# A nanobody against a RelE/StbE family toxin

The starting design is a 114-residue nanobody that sits with its CDR3 loop and neighbouring framework against a RelE/StbE family addiction module toxin from the Parcubacteria group. Every structure here is computed, and every effect comes from comparing predicted interfaces rather than from measurement.

Target sequence: MYRIVYTRKFLKDFKKCSKSGISFREKLNEVIELLGSGSTLPEKYKDHKLNGEWEGYRECHILFDLLLVYKYCDKNVELVTLDTHDALF

Starting nanobody: DVQLQESGGGLVQAGGSLRLSCAASGSIISSFNAGWWRQAPGKEREFVARINTDGGIRLADSVKGRFTISIDSAENTLALQMNRLKPEDTAVYYCFAAEYSLYWGQGTQVTVSS

Predicted structure:
């Protein structure tokens, strides 16, 4: 099982998004449970590897326009950032 | 933070029953999505059961009709009643609690002999 750890960037992003409603809460918690178990995310989350300067990181879609960037590190899953595509890239 | 401690694992014959408990401290367990995952030797981890904060229950297809998940609010414990156990149910069972944070117990071994 993996522990979930957070970057300072993620915590700032999460604070801005924590008022996004029930769908955000339900989907983020499901993703967190699945990542902590090491299971593959359902296809609806469009989970995939990142390349280039983000090599070793993955991203998935929590909501249509809201992305989670994360990385597996040893026994941890590090949640790196949570924001819209435009704000991240 | 919440601390989770599993108990109730052990050796049981096929067809028997076990009741797993997960004691929570530091926070109220019903304020989390809480449940159980399991891992058998050499196999991937498998979802078993979850209670959501709204009281909704989900069970894996492999355990429906045999396992029941519940919360005892007075004792602040999550329970998994496992009936009609099969050798395939042999695994380490981990309780979890999730509400943007994720907490795991250390696991309890369940062994079902044929």
């Amino acid at each position: 099982m993996y522990r979930i750890v957070y970057t300072r960037k993620f915590l700032k992003d999460f604070k801005k998004c924590s008022k996004s409603g029930i769908s955000f809460r339900e989907k983020l918690n499901e993703v967190i449970e699945l990542l902590g178990s090491g299971s593959t995310l359902p296809e609806k989350y469009k989970d995939h590897k990142l390349n280039g300067e983000w090599e070793g990181y993955r991203e998935c879609h929590i909501l249509f326009d809201l992305l989670l960037v994360y990385k597996y590190c040893d026994k941890n899953v590090e949640l790196v950032t949570l924001d819209t595509h435009d704000a991240l890239f | 933070d919440v601390q989770l401690q599993e108990s109730g694992g052990g050796l049981v014959q096929a067809g028997g029953s076990l009741r797993l408990s997960c004691a929570a401290s530091g926070s109220i367990i019903s304020s989390f999505n809480a449940g159980w995952w399991r891992q058998a030797p050499g196999k991937e981890r498998e979802f078993v059961a979850r209670i959501n904060t709204d009281g909704g229950i989900r069970l894996a297809d492999s355990v429906k009709g045999r396992f029941t998940i519940s919360i005892d609010s007075a004792e602040n414990t999550l329970a998994l009643q496992m009936n009609r156990l099969k050798p395939e149910d042999t695994a380490v069972y981990y309780c979890f609690a999730a509400e943007y944070s994720l907490y795991w117990g250390q696991g309890t071994q369940v062994t079902v002999s044929s």

Numbering runs sequentially along each chain, not by an antibody scheme. In the binder's CDR3, Y100 lies against target F14, R25, L28 and N29, while L102 meets target I4, I32, E33 and G36. Binder E99 forms a salt bridge with target R25, which also hydrogen bonds to T53 of CDR2. Binder W37, R50 and F96 gather around target E33, and framework residues R45, Y94 and W104 touch target M1.

Each variant mutates the parent, meaning the best nanobody so far.

## 1. Y100Q

Problem: Would you expect Y100Q to destabilise the complex?

Solution: Yes, the complex is predicted to be much less stable, so the parent stays. Binder Y100 rests its ring on helical target residues, including F14 and L28, while its backbone hydrogen bonds to target Y6 and N29. The glutamine variant cannot be placed reliably. A polar amide probably makes a poor cover for this largely nonpolar patch.

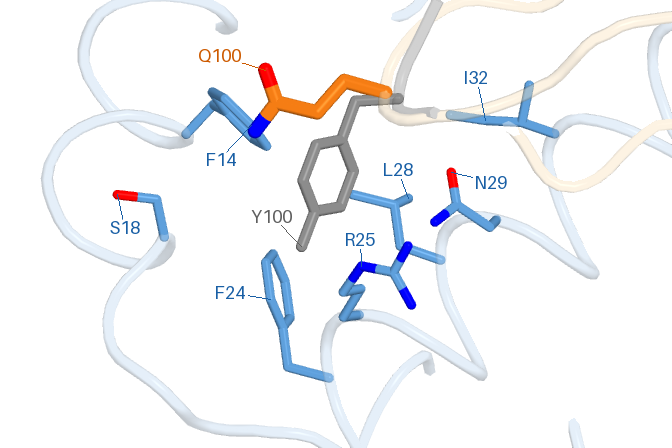
Y100Q laid onto the parent's pose, with the old side chain grey, the new one orange and target residues, including F14, R25, L28 and N29, blue. These views use one predicted model apiece and draw its polar contacts as dashes; only those that persist from model to model count as bonds in the text.

## 2. F96D+Y100G

Problem: Would the F96D+Y100G variant bind less well than the parent?

Solution: Yes, far less well in the prediction, which finds no dependable arrangement. Aspartate puts a negative charge where binder F96 touches the acidic target E33, and glycine removes the side chain covering target F14 and L28. Either CDR3 mutation could be responsible.

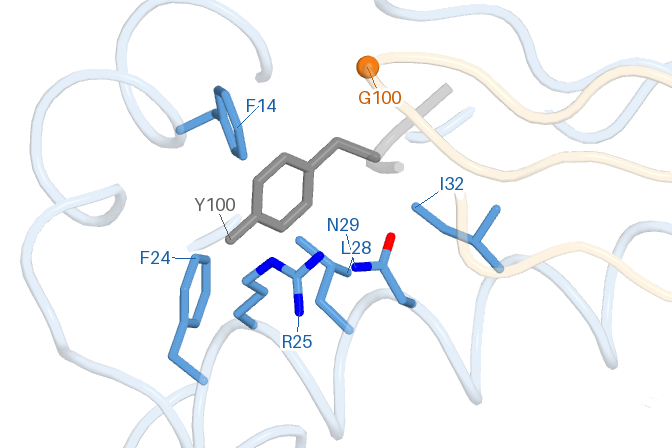
Y100G laid onto the parent's pose, with target F14, R25, L28 and N29.

## 3. F96M

Problem: Does F96M favour or disfavour binding?

Solution: It disfavours predicted binding. Binder F96, at the start of CDR3, lies against target E33, and with methionine the nanobody's position becomes uncertain. Both side chains are nonpolar, which suggests that the flat, rigid ring offers support that a flexible chain cannot.

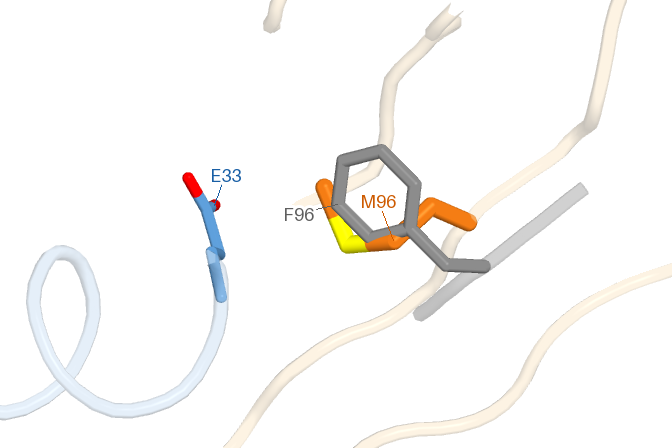
F96M with target E33.

## 4. E99S

Problem: Is E99S a good idea or a bad idea for binding?

Solution: A bad idea: predicted binding drops sharply, and no clear docking emerges. In CDR3, E99 pairs with the positive target R25 and hydrogen bonds to target N29. Serine is uncharged and probably too short to replace those interactions.

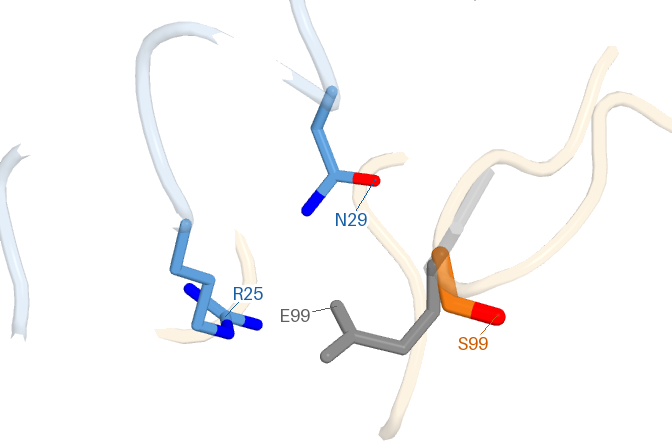
E99S laid onto the parent's pose, with target R25 and N29.

## 5. S101R+L102I

Problem: Would you expect S101R+L102I to destabilise the complex?

Solution: Yes, a large loss of stability is predicted. Binder S101 only grazes target Y6, whereas L102 fits between target I4 on a strand and I32 on a helix. Arginine adds bulk and charge, and isoleucine moves a branch nearer the backbone. Without a reliable structure, neither mutation can be singled out.

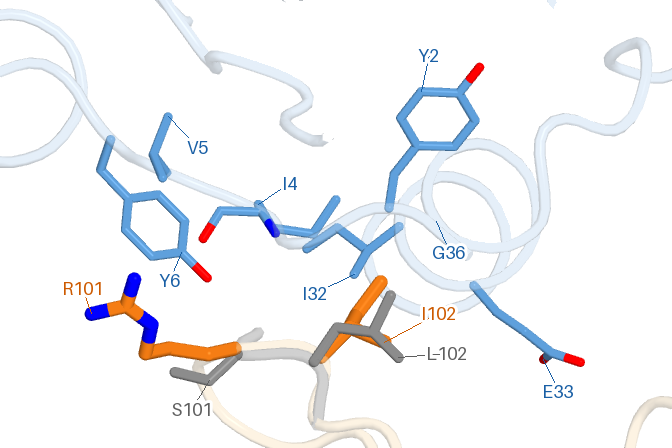
S101R+L102I laid onto the parent's pose, with target I4, Y6, I32 and E33.

## 6. F96T+L102Q

Problem: Would the F96T+L102Q variant bind less well than the parent?

Solution: Yes, it is expected to bind far less well, and its placement is unresolved. Threonine removes the ring beside target E33, while glutamine brings a polar group to the site by target I4 and I32. Lost nonpolar packing is a plausible cause, though each mutation's share is unknown.

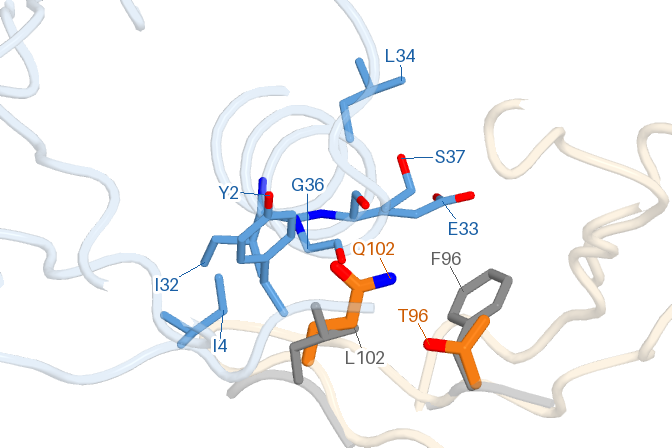
F96T+L102Q laid onto the parent's pose, with target I4, I32, E33 and G36.

## 7. A98V

Problem: Does A98V favour or disfavour binding?

Solution: It strongly favours predicted binding, and this variant becomes the parent. In CDR3, A98 scarcely reaches target N29, but valine settles against N29 and I32 on the target helix. Its extra methyl groups seem to fill spare room, outweighing the loss of binder L102's contact with target E33.

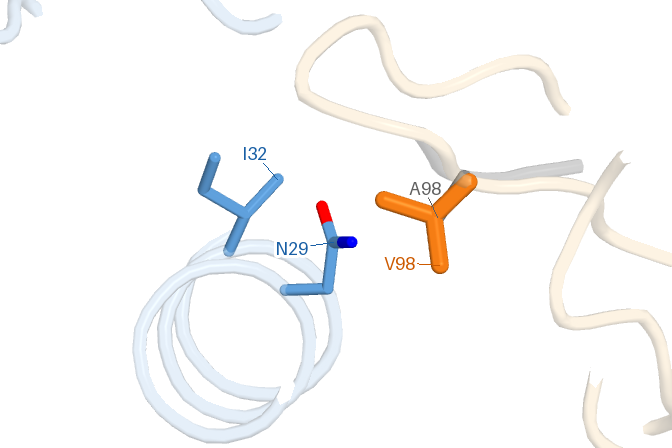
A98V with target N29 and I32.

## 8. L102T

Problem: L102T: good idea or bad idea for binding?

Solution: A bad idea, as modelled binding weakens. Threonine still touches target I4 and I32 and adds a hydrogen bond to the backbone of target Y2, but no longer reaches G36. Hydrogen bonds from binder W104 to that same backbone and from binder E99 to target N29 disappear. New packing of binder W37 and V98 on target E33 apparently cannot make up for the smaller, more polar side chain.

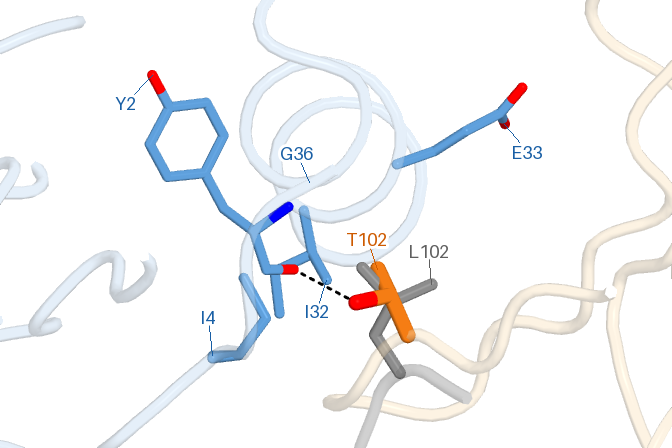
L102T with target Y2, I4, I32 and G36.

## 9. F96W+L102G

Problem: Would you expect F96W+L102G to destabilise the complex?

Solution: Yes, severely, according to a prediction that leaves the binding geometry unsettled. Tryptophan may crowd the space beside target E33, while glycine leaves no side chain for target I4 and I32 and may loosen CDR3. These effects cannot be separated here.

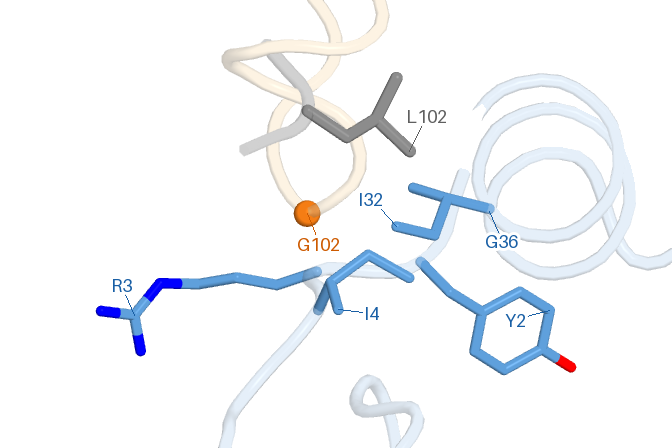
L102G laid onto the parent's pose, with target I4, I32 and G36.

## 10. F96L+Y100R

Problem: Would the F96L+Y100R variant bind less well than the parent?

Solution: Yes, computed binding is much weaker, with no trustworthy structure. Leucine gives up the flat ring against target E33. Arginine brings a positive charge to the site formed by the target's nonpolar F14 and L28 and positive R25. Both mutations may contribute.

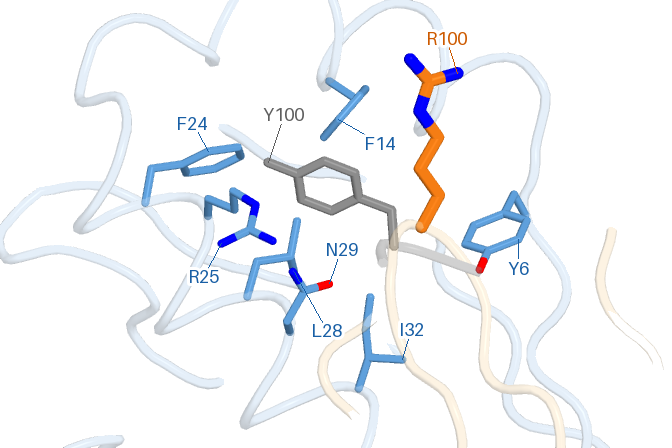
Y100R laid onto the parent's pose, with target Y6, F14, R25 and L28.

## 11. F96H+L102W

Problem: Does F96H+L102W favour or disfavour binding?

Solution: It strongly disfavours predicted binding. Histidine offers target E33 a smaller, more polar ring, and tryptophan may be too large for leucine's place between target I4 and I32. The variant finds no convincing position, so both explanations are tentative.

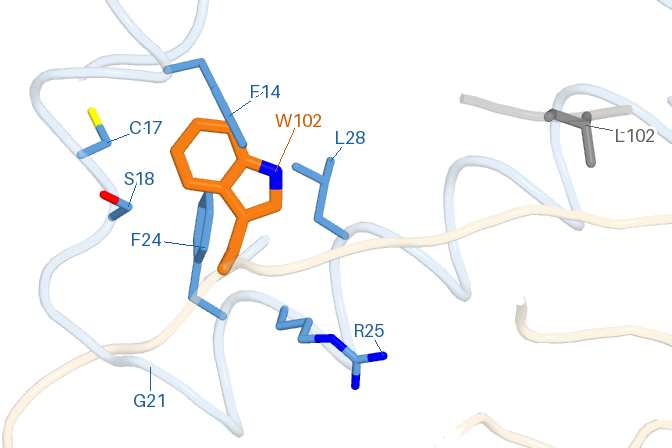
L102W laid onto the parent's pose, with target F14, F24, R25 and L28.

## 12. N52K+S101Y

Problem: Is N52K+S101Y a good idea or a bad idea for binding?

Solution: A good idea: predicted affinity rises, and both mutations join A98V in the parent. In CDR2, N52 has no lasting target contact, while lysine just brushes the oppositely charged target E26. In CDR3, tyrosine turns serine's glancing contact with target Y6 into real packing. Binder L102 also gains a backbone hydrogen bond to Y6, though it leaves target G36. Closer contact with Y6, charge attraction or both could explain the gain.

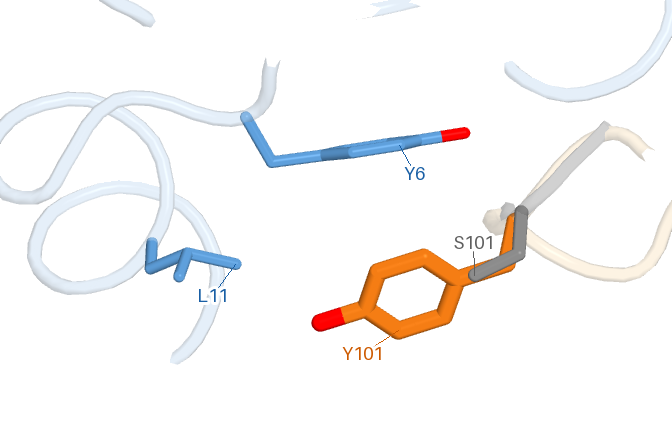
S101Y with target Y6 and L11.

## 13. T53R

Problem: Would you expect T53R to destabilise the complex?

Solution: No, predicted stability stays about the same, and the parent keeps T53. This CDR2 threonine hydrogen bonds to target R25. Arginine instead lies against R25, bringing like charges close, and binder E99 gains packing on R25 too. The added contact may offset the repulsion and the lost bond.

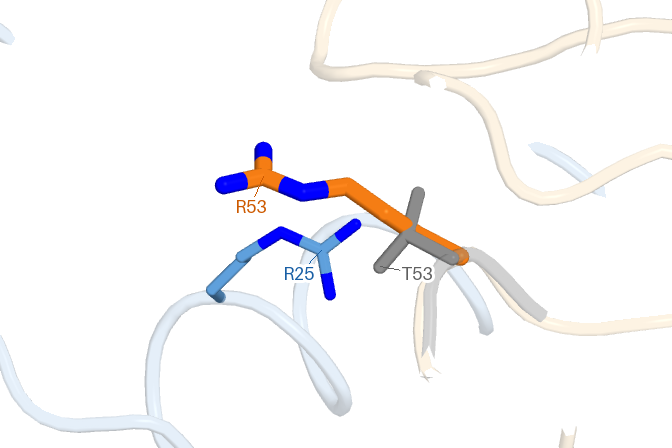
T53R with target R25.

## 14. L102I

Problem: Would the L102I variant bind less well than the parent?

Solution: Yes, it is predicted to bind far less well. Isoleucine keeps the backbone hydrogen bond to target Y6 and the contact with I32, but trades target I4 for E33. Binder W104 loses its hydrogen bond to the backbone of target Y2, as it does with L102T. Isoleucine and threonine both branch next to the backbone, a shape that may disturb how this end of CDR3 sits.

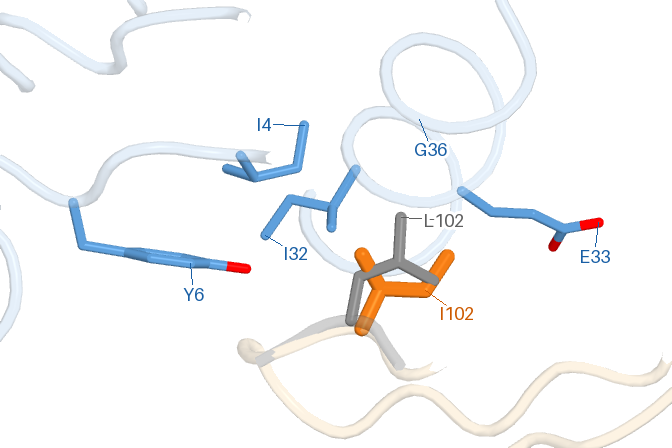
L102I with target I4, Y6, I32 and E33.

## 15. E99K

Problem: Does E99K favour or disfavour binding?

Solution: It disfavours modelled binding. Reversing the charge removes the salt bridge with target R25, and the hydrogen bond to target N29 fades to a faint touch. Binder T53 also loses its bond to R25, while binder L102 regains contact with target E33. Together with E99S, this suggests that R25 needs an acidic partner here.

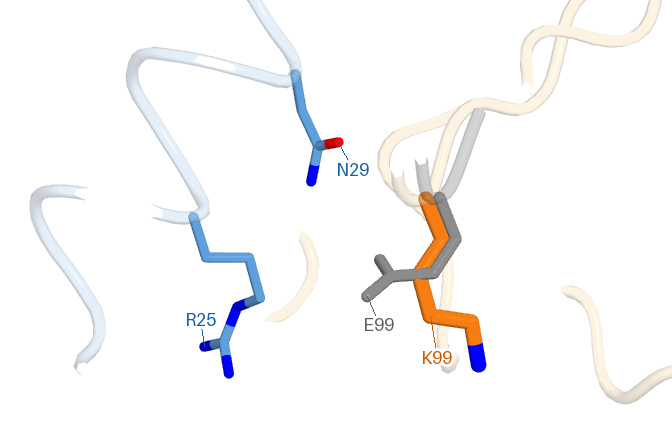
E99K with target R25 and N29.

## 16. Y101W

Problem: Y101W: good idea or bad idea for binding?

Solution: Neither, really. Predicted binding holds steady, and the parent keeps Y101. Both aromatic side chains rest against target Y6, and the larger ring system appears to add nothing useful.

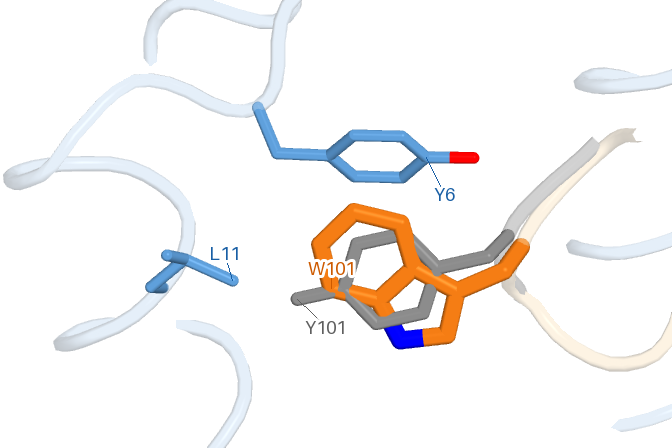
Y101W with target Y6 and L11.

## 17. N33S+F96N

Problem: Would you expect N33S+F96N to destabilise the complex?

Solution: Yes, the predicted complex is much less stable and poorly defined. Serine shortens CDR1 residue N33, which only skims target N29, while asparagine replaces the ring against target E33 with a small amide. Losing F96 is the likelier cause given F96M, but N33S is not tested alone.

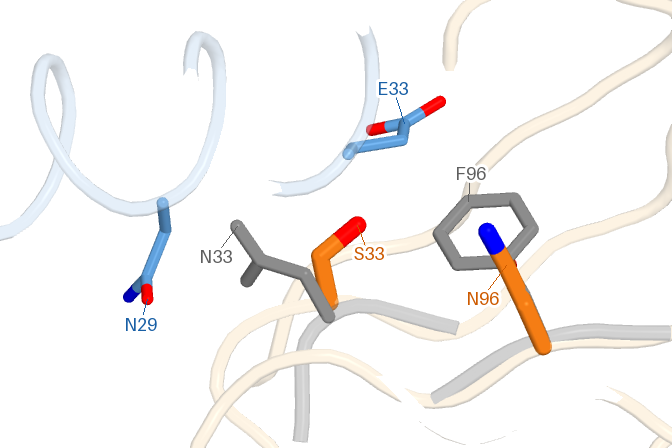
N33S+F96N laid onto the parent's pose, with target N29 and E33.

## 18. Y101V

Problem: Would the Y101V variant bind less well than the parent?

Solution: No, it is expected to bind about as well, and the parent stays. Valine hardly reaches target Y6, so tyrosine's packing there seems dispensable. This cautions against crediting the gain from N52K+S101Y to the aromatic ring.

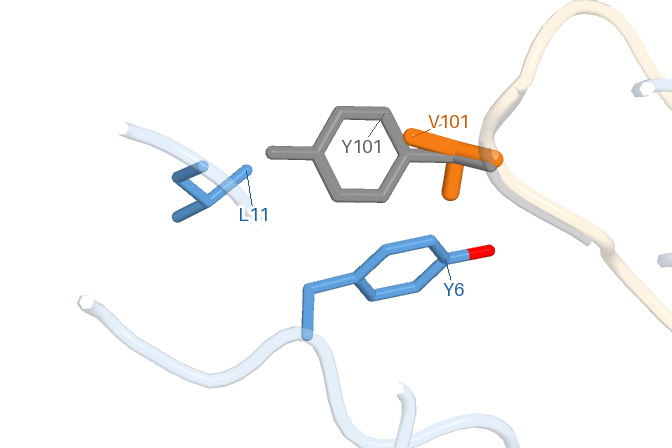
Y101V with target Y6 and L11.

## 19. Y100L

Problem: Does Y100L favour or disfavour binding?

Solution: It favours predicted binding and is kept. The backbone hydrogen bonds to target Y6 and N29 persist, as does contact with F14, but the side chain leaves target R25, L28 and N29 for Y6 and F10. Wholly nonpolar leucine probably suits this aromatic cluster, which would also explain why glutamine fares poorly.

Elsewhere, binder W37 and L102 gain packing on target E33. Binder T53 loses its hydrogen bond to target R25, binder Y94 leaves target M1, and binder L102 leaves target I4. Losing I4 alone is therefore unlikely to explain the L102I result.

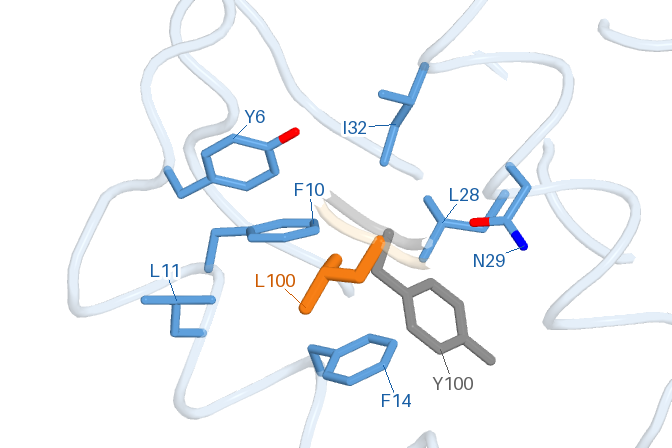
Y100L with target Y6, F10, F14, L28 and N29.

## What this target wants from a binder

The best design is N52K+A98V+Y100L+S101Y. Its interface is modelled with confidence, and it is predicted to bind far better than the starting nanobody.

Final nanobody: DVQLQESGGGLVQAGGSLRLSCAASGSIISSFNAGWWRQAPGKEREFVARIKTDGGIRLADSVKGRFTISIDSAENTLALQMNRLKPEDTAVYYCFAVELYLYWGQGTQVTVSS

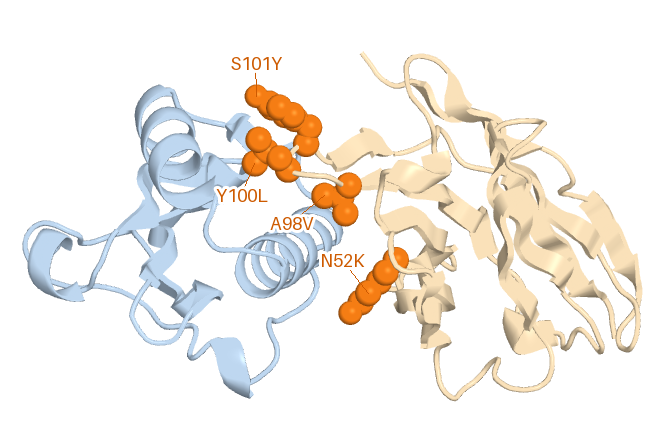
The whole final complex, with the target pale blue, the binder pale orange and side chains that differ from the start as orange spheres.

The predictions favour a CDR3 that fits nonpolar side chains of particular shapes to the target: valine at binder position 98 against N29 and I32, leucine at 100 among Y6, F10 and F14, and leucine at 102 against I32 and E33. They also favour keeping binder F96 beside target E33, where binder W37 supplies a hydrogen bond and R50 a salt bridge. Glutamate at binder position 99 complements target R25, and the loop's backbone hydrogen bonds to target Y6 and N29.

There is more freedom at binder position 101, where tyrosine, tryptophan and valine fare alike, and at 53, which accepts threonine or arginine. The separate value of binder K52 is unknown.

The predictions argue against a polar side chain such as glutamine at 100, removing or reversing the charge at 99, replacing the phenylalanine at 96, and branching next to the backbone at 102, where even isoleucine is a poor substitute for leucine.